Changes to a nanobody against pyrroline-5-carboxylate reductase

The target is pyrroline-5-carboxylate reductase from Campylobacterales, possibly a single domain of it.

Target sequence: MPNLAASVGASMTTLTGDENYKAEAQELLGAIGKTRWLSSEKEIDIATGLAGSGPAYLSLIAEALTDGAVKQGLKRDDAMAIMRGLFGGFGELIQDIHPALLKDGVMSPGGTTAAGYGALEDGNVRSSCMSAIEKAYKRATEL

Starting nanobody, numbered sequentially along the chain: DVQLQASGGGSVQAGGSLRLSCVASQNINIFFFMGWYRQVPGSQRERVALISEVKTEYAGSVEGRFTISRDNAKNSIYLQMNNLKPEDSAVYYCRAYGWGSYWGQGTQVTVSS

Co-folded model of the target and the binder:
């Protein structure tokens, strides 16, 4: 496959290159995992920051939520079990429910979700995630 | 551990109505979402309607004709299907999303011209 650039991470292969070979490349590489064709090598570098580094970002969040539950009095073993269930269930939910719908659908007026989510917004979690992708992308262009 | 029992399917003429019911074996407050899906032979299941404590969503093909609702006291969700069309003929399944994902048995809906 001439002129093909690819990145593999998180069971996802992202591809770009000569579009005349797109279907053939996706069929061949699809045998080892999911594939996604992208328009440029720049987009491959951006996707590396998302898919390749994403497990580390998600691990930080999983640990922080676990620690938060422990701080409120939950035994760590119980907090870990609940967190693991949460991440597994979340993975299934987002396959066919948009993240915005998921958030709005569980956030009742004046409820515990709204309070906790508000705390995350106050802590600039959105901005931090966007910055993490930007910095990973910039680093990828230097390698 | 979670069981979902769907019922209410049947045969109707085009323009008719049916009401589907789905009863859960546990308190439905433990689920983030519940919903209805349908499948015609040879196709993948498609989402028809989704409900949470605060929000409903519909497929474009059924919006305005179908209404999903829930009754926490009866651990149930419902799908009121009005102005039925032959294209609505399918097996309908209920689904619940919580810690995992759970499916009910299908109930057949057949709409004749």
């Amino acid at each position: 496959m001439p002129n093909l650039a690819a990145s593999v991470g998180a069971s996802m292969t992202t591809l770009t290159g000569d579009e005349n070979y797109k279907a053939e490349a996706q069929e061949l590489l699809g045998a080892i995992g999911k594939t996604r064709w992208l328009s440029s090598e720049k987009e491959i570098d951006i996707a590396t920051g998302l898919a390749g580094s994403g497990p580390a970002y998600l691990s930080l969040i999983a640990e922080a939520l676990t620690d938060g539950a422990v701080k409120q009095g939950l035994k760590r073993d119980d907090a870990m079990a609940i967190m693991r269930g949460l991440f597994g269930g979340f993975g299934e939910l987002i396959q066919d429910i948009h993240p915005a719908l998921l958030k709005d659908g569980v956030m009742s007026p004046g409820g515990t979700t709204a309070a906790g989510y508000g705390a995350l917004e106050d802590g600039n979690v959105r901005s931090s995630c966007m910055s993490a992708i930007e910095k990973a992308y910039k680093r990828a262009t230097e390698l | 551990d979670v069981q979902l029992q769907a019922s209410g399917g049947g045969s109707v003429q085009a323009g008719g109505s049916l009401r589907l019911s789905c009863v859960a074996s546990q308190n439905i407050n433990i689920f983030f979402f519940m919903g209805w899906y349908r499948q015609v032979p040879g196709s993948q299941r498609e989402r028809v309607a989704l409900i949470s404590e605060v929000k409903t969503e519909y497929a474009g093909s059924v919006e305005g004709r179908f209404t999903i609702s829930r009754d926490n006291a009866k651990n149930s969700i419902y799908l009121q299907m009005n102005n039925l069309k032959p294209e609505d003929s399918a097996v309908y399944y209920c689904r619940a999303y919580g810690w995992g994902s759970y499916w009910g048995q299908g109930t057949q809906v057949t709409v004749s011209s």

Every structure and effect reported here comes from computational prediction of the interface, not from measurement.

Trial 1. Two changes are made to the binder: F32W in CDR1 and Y97F in CDR3. F32 rests against target L93 and V106, while Y97 touches target L93 and I97 and hydrogen-bonds to D96. The predicted outcome for binding is an improvement, and this design becomes the incumbent. W32 reaches target L86, G89 and L93, and F97 keeps the nonpolar contacts without the hydrogen bond. Binder W99 gains a backbone hydrogen bond to target G89. The larger indole at 32 may cover the helix better, though either change could be responsible.

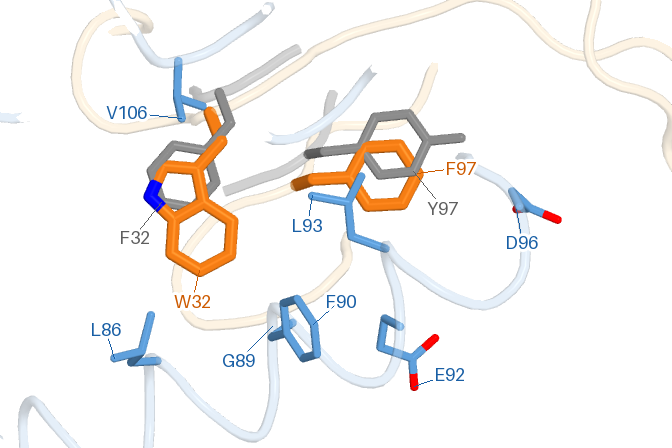
F32W and Y97F, with old side chains gray, new ones orange, and target residues including L86, G89, L93 and D96 blue. Only one of the repeated predictions is pictured each time, with dashes for its possible hydrogen bonds; the text follows the consensus of the predictions, so the two can differ.

Trial 2. Re: W32Y and K55R, where W32 lies on target L86, G89 and L93, and K55, in CDR2, on target L101 and G105. The variant is predicted to bind more loosely, so the incumbent stays. R55 keeps the lysine's partners, while Y32 falls back to target L93 and V106, like the original phenylalanine. Lost reach toward L86 and G89 is a likely cost.

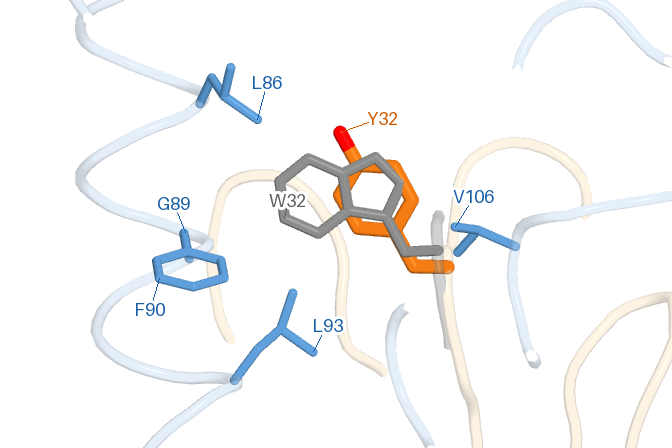
W32Y beside target L86, G89, L93 and V106.

Trial 3. The changes are F33V in CDR1 and W99Y in CDR3. F33 sits among target L93, I97, L102 and G105, and W99 covers target I82 and G85 while its backbone bonds to G89. Here's what the pair does: it sharply lowers predicted affinity, and is dropped. No reliable binding arrangement emerges, so contacts cannot explain the result. Valine may be too small to replace the ring at 33.

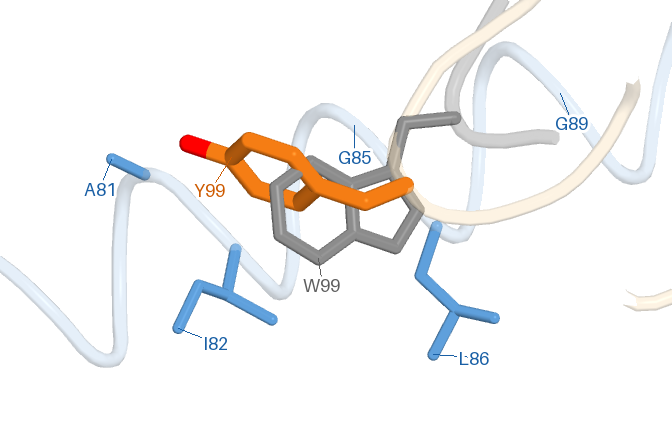
W99Y beside target I82, G85, L86 and G89.

Trial 4. G98D and G100F replace CDR3 glycines that only graze target G89. The modelled outcome for engagement of the target is a loss, and the glycines stay. D98 still only grazes G89, F100 finds no lasting partner, and binder W32 loses its contact with G89. The loop may need the small size or flexibility of glycine.

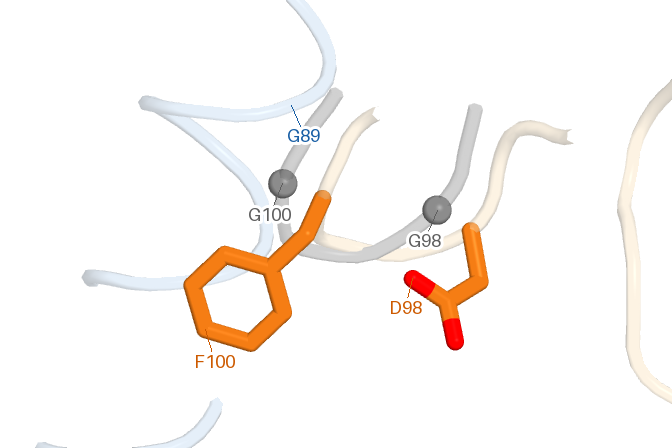
G98D and G100F near target G89.

Trial 5. Logging K55R and R95S. K55 touches target L101 and G105, and R95, in CDR3, forms salt bridges with target E92 and D96. Predicted affinity: worsened, with neither change kept. R55 has the same neighbours as before, but S95 makes no stable contact. The binder shifts, separating its W32, L50 and V54 from target L93, I97 and S108, respectively. The salt bridges probably help hold it in position.

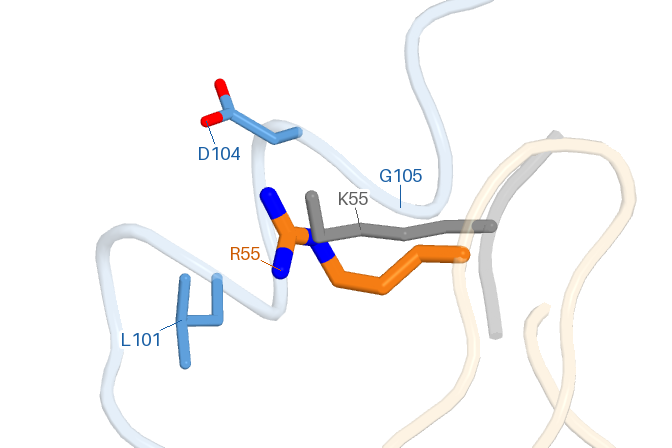
K55R beside target L101, D104 and G105.

Trial 6. The binder receives V54N in CDR2 and F97I. V54 leans on target G105 and S108, and F97 on target L93 and I97. The predicted outcome for binding is a decline, so the incumbent stands. N54 hydrogen-bonds to the target G105 backbone, but the new isoleucine reaches only target L93, and binder W99 loses its backbone bond. The added polar contact may not repay the packing lost with the ring.

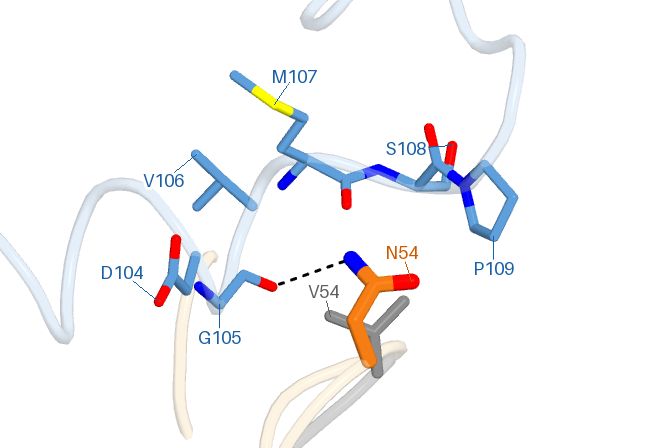
V54N beside target G105 and S108.

Trial 7. Re: W32I and F97Y, where W32 spans target L86, G89 and L93, and F97 meets target L93 and I97. Binding is predicted to be looser, and the pair is set aside. Y97 recovers its hydrogen bond to target D96, while I32 merely brushes target L93 and V106. That bond apparently cannot make up for a much smaller surface at 32.

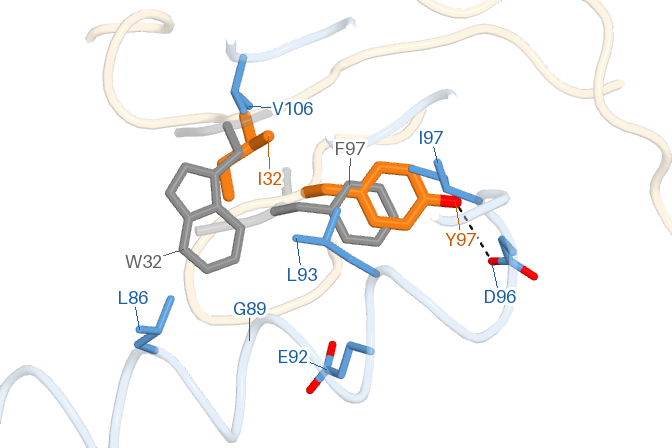
F97Y and W32I among target L86, G89, L93, D96 and I97.

Trial 8. The changes are E57N in CDR2 and W99F. E57 touches target L101, and W99 covers target I82 and G85, with a backbone bond to G89. Here's what they do: they keep predicted affinity about unchanged, and the incumbent is retained. N57 scarcely reaches L101, while F99 lies against target I82, G85 and L86. A smaller ring seems tolerable at 99, although opposing effects could be cancelling.

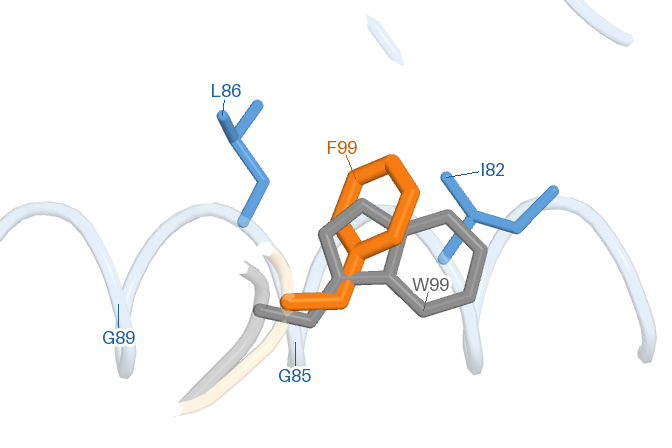
W99F beside target I82, G85, L86 and G89.

Trial 9. V54G and W99S trim side chains that contact target G105 and S108, and target I82 and G85, respectively. The computed outcome for engagement is a loss, and neither is adopted. G54 makes a backbone hydrogen bond with target G105, and binder K55 gains a salt bridge to target D104, but S99 retains only G85. Nonpolar coverage appears to be worth more than these polar gains.

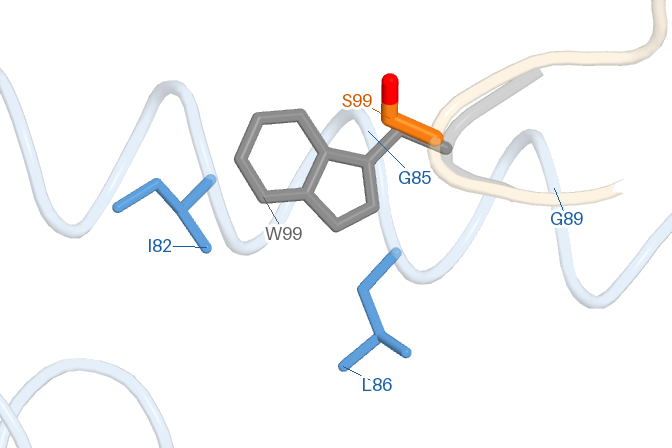
W99S beside target I82, G85, L86 and G89.

Trial 10. Logging W32Y and G100Y. W32 lies along target L86, G89 and L93, and G100 skims G89. Predicted affinity: worsened, leaving the incumbent in place. Y32 again settles on target L93 and V106, and Y100 has no consistent contact. The likely reading is that position 32 gives up coverage while a ring at 100 adds none.

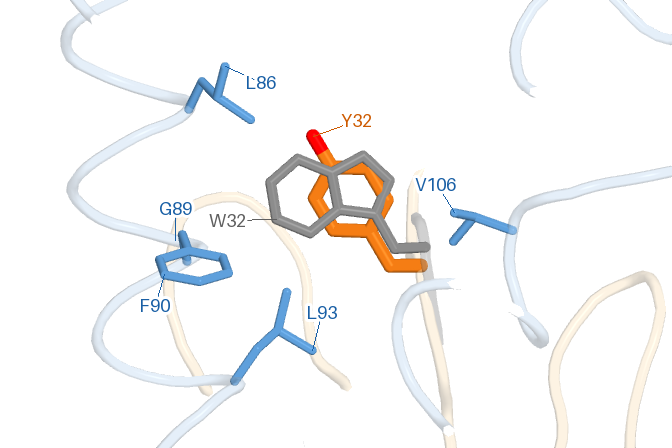
W32Y with target L86, G89, F90, L93 and V106.

Trial 11. Two changes are made in CDR3: G98D and S101G. G98 lightly touches target G89, and S101 rests on target E92. The expected outcome for binding is a decline, and both are discarded. D98 gains nothing, while G101 hydrogen-bonds to E92 through its backbone. The contacts do not explain the decline, though an aspartate might disturb the loop or sit poorly near an acidic surface.

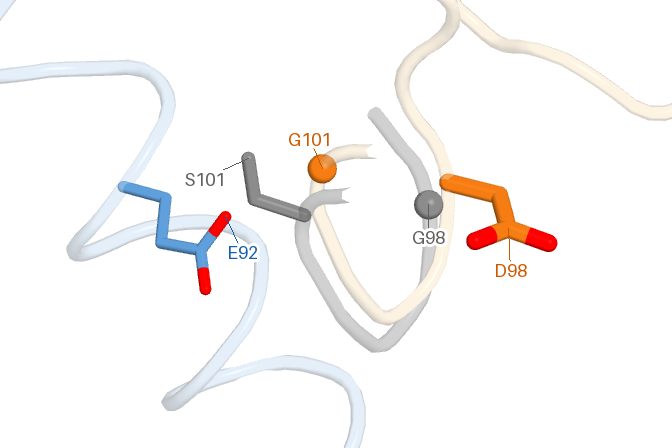
S101G and G98D with target E92.

Trial 12. Re: K55I and W99F, where K55 lies against target L101 and G105, and W99 against target I82 and G85. This variant is predicted to bind more tightly and becomes the incumbent. Both new residues keep those partners, and the backbone bond from 99 to target G89 persists. Isoleucine may suit the nonpolar L101 better than a charged lysine does. W99F was neutral alongside E57N, which hints at K55I without isolating it.

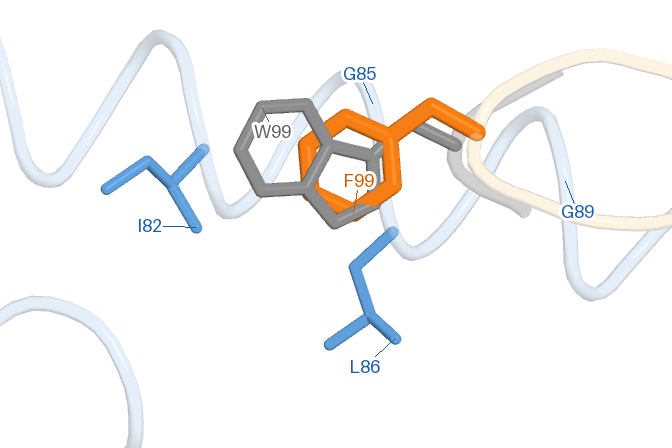
W99F with target I82, G85, L86 and G89.

Trial 13. The changes are F33M and R95M. F33 now nestles among target L93, I97, L102, G105 and V106, and R95 pairs with target D96. Here's what they do to the binder: they lower its predicted affinity, and are not kept. M33 holds only target L102 and G105, and M95 has just a faint contact with target L93. Methionine probably replaces neither the ring's breadth nor the arginine's charge.

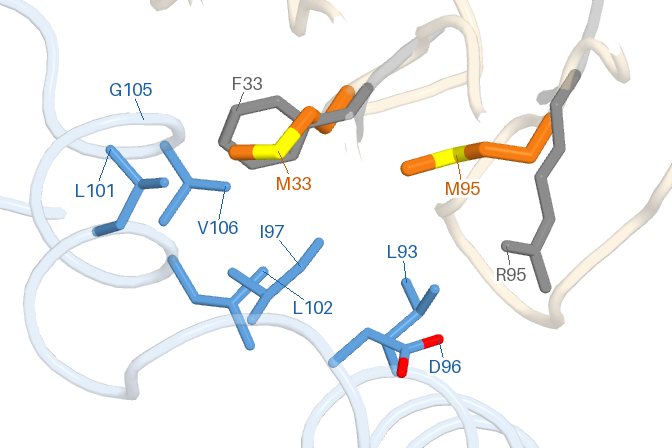
F33M and R95M among target L93, D96, I97, L102 and G105.

Trial 14. F33Y and S101H alter the ring between target L93 and L102, and the serine that hydrogen-bonds to target E92. The modelled outcome for engagement is a large loss, so the incumbent holds. Y33 bonds to the backbone of target L101 but leaves L102 and V106. H101 touches E92 without a hydrogen bond, and binder F99 loses its bond to target G89. A hydroxyl may fit poorly in the nonpolar hollow, though the histidine could also contribute.

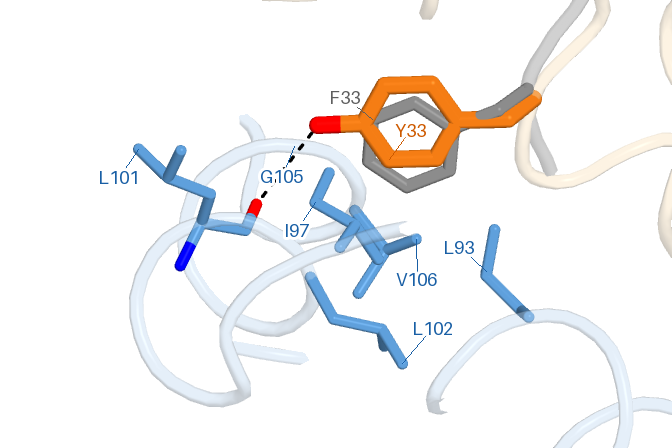
F33Y among target L93, I97, L101, L102 and V106.

Trial 15. Logging G98P and S101G. G98 grazes target G89, and S101 both touches and hydrogen-bonds to target E92. Predicted affinity: greatly worsened, with the incumbent unchanged. P98 has no lasting contact, G101 hardly meets E92, and the backbone bond between binder F99 and G89 disappears. Proline may force an unsuitable loop shape just as the serine's support is removed.

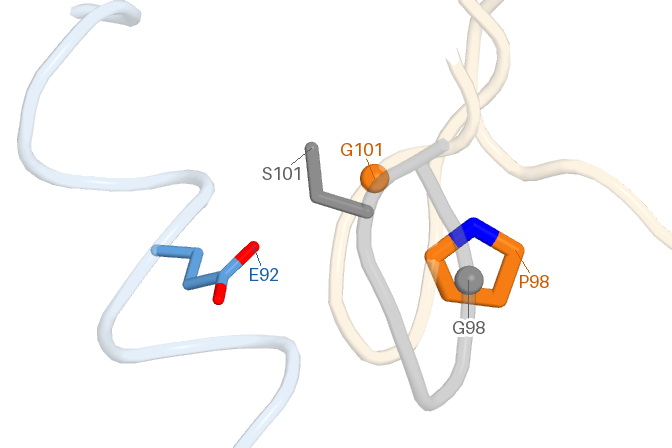
S101G and G98P with target E92.

Trial 16. The binder receives F33S and, in CDR2, S52L. F33 fills the space among target L93, I97, L102, G105 and V106, and S52 hydrogen-bonds to the G105 backbone. The predicted outcome for binding is a steep decline, and the pair is dropped. S33 touches only target L93, while L52 takes over I97, L102 and G105. Binder E53 and V54 gain hydrogen bonds to the target, but L50 and E57 lose their packing. Filling the hollow from CDR2 seems a poor substitute for the ring.

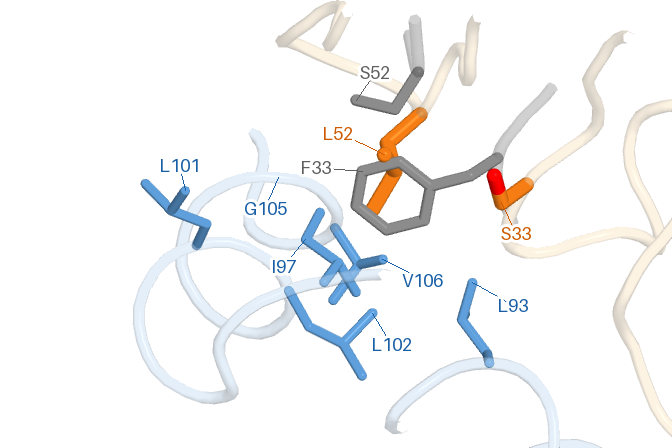
F33S and S52L among target L93, I97, L102 and G105.

Trial 17. Re: T56A and F99L, where T56, in CDR2, has no regular target contact, and F99 covers target I82 and G85 with a backbone bond to G89. Binding is predicted to be tighter, and both changes enter the incumbent. A56 remains off the interface, while L99 adds target L86 and gives up the backbone bond. Binder W32, R47 and F97 gain packing against target F90, D96 and E92, respectively. Leucine may let the binder settle closer, although an indirect effect of A56 is possible.

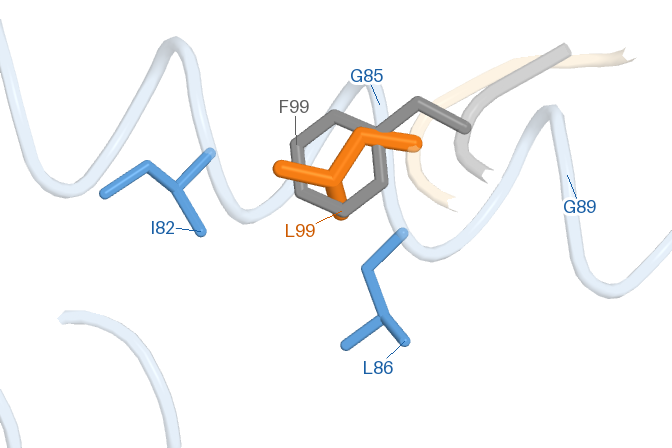
F99L beside target I82, G85, L86 and G89.

The best design overall carries F32W, K55I, T56A, Y97F and W99L. It is predicted to bind far better than the starting nanobody, with a confidently modelled interface.

Final sequence: DVQLQASGGGSVQAGGSLRLSCVASQNINIFWFMGWYRQVPGSQRERVALISEVIAEYAGSVEGRFTISRDNAKNSIYLQMNNLKPEDSAVYYCRAFGLGSYWGQGTQVTVSS

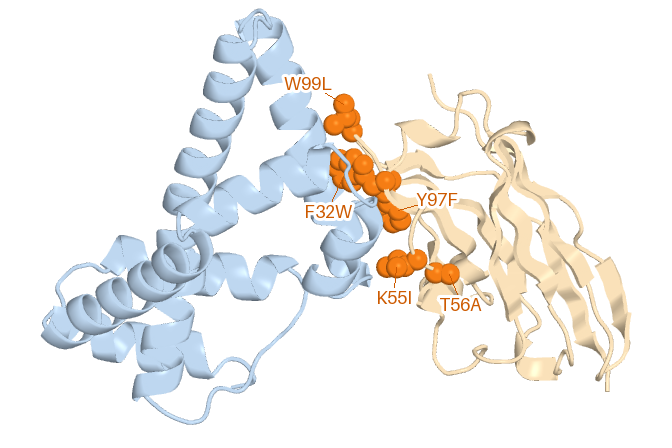
The whole final complex, with the target pale blue, the binder pale orange and side chains that differ from the start as orange spheres.

The predictions favor a binder that covers the target's nonpolar helical surface and complements the acidic residues beside it. Because changes came in pairs, preferences at single positions are inferences. In CDR1, they favor tryptophan at 32, reaching target L86, G89, F90 and L93, and phenylalanine at 33, among target L93, I97, L102 and G105. Around these sit further nonpolar side chains: V54 on target G105 and S108, I55 on target L101, F97 on target L93, and L99 on target I82, G85 and L86.

The favored polar contacts are binder R95 with target E92 and D96, binder S101 with E92, and binder S52 with the target G105 backbone. Framework Y37 and R47 also hydrogen-bond to target D96, but were never varied. The predictions argue against shrinking binder 32 or 33, adding a hydroxyl at 33, removing the charge at 95, replacing the glycines at 98 and 100 or the serine at 101, and trading nonpolar coverage at 54, 97 or 99 for extra hydrogen bonds.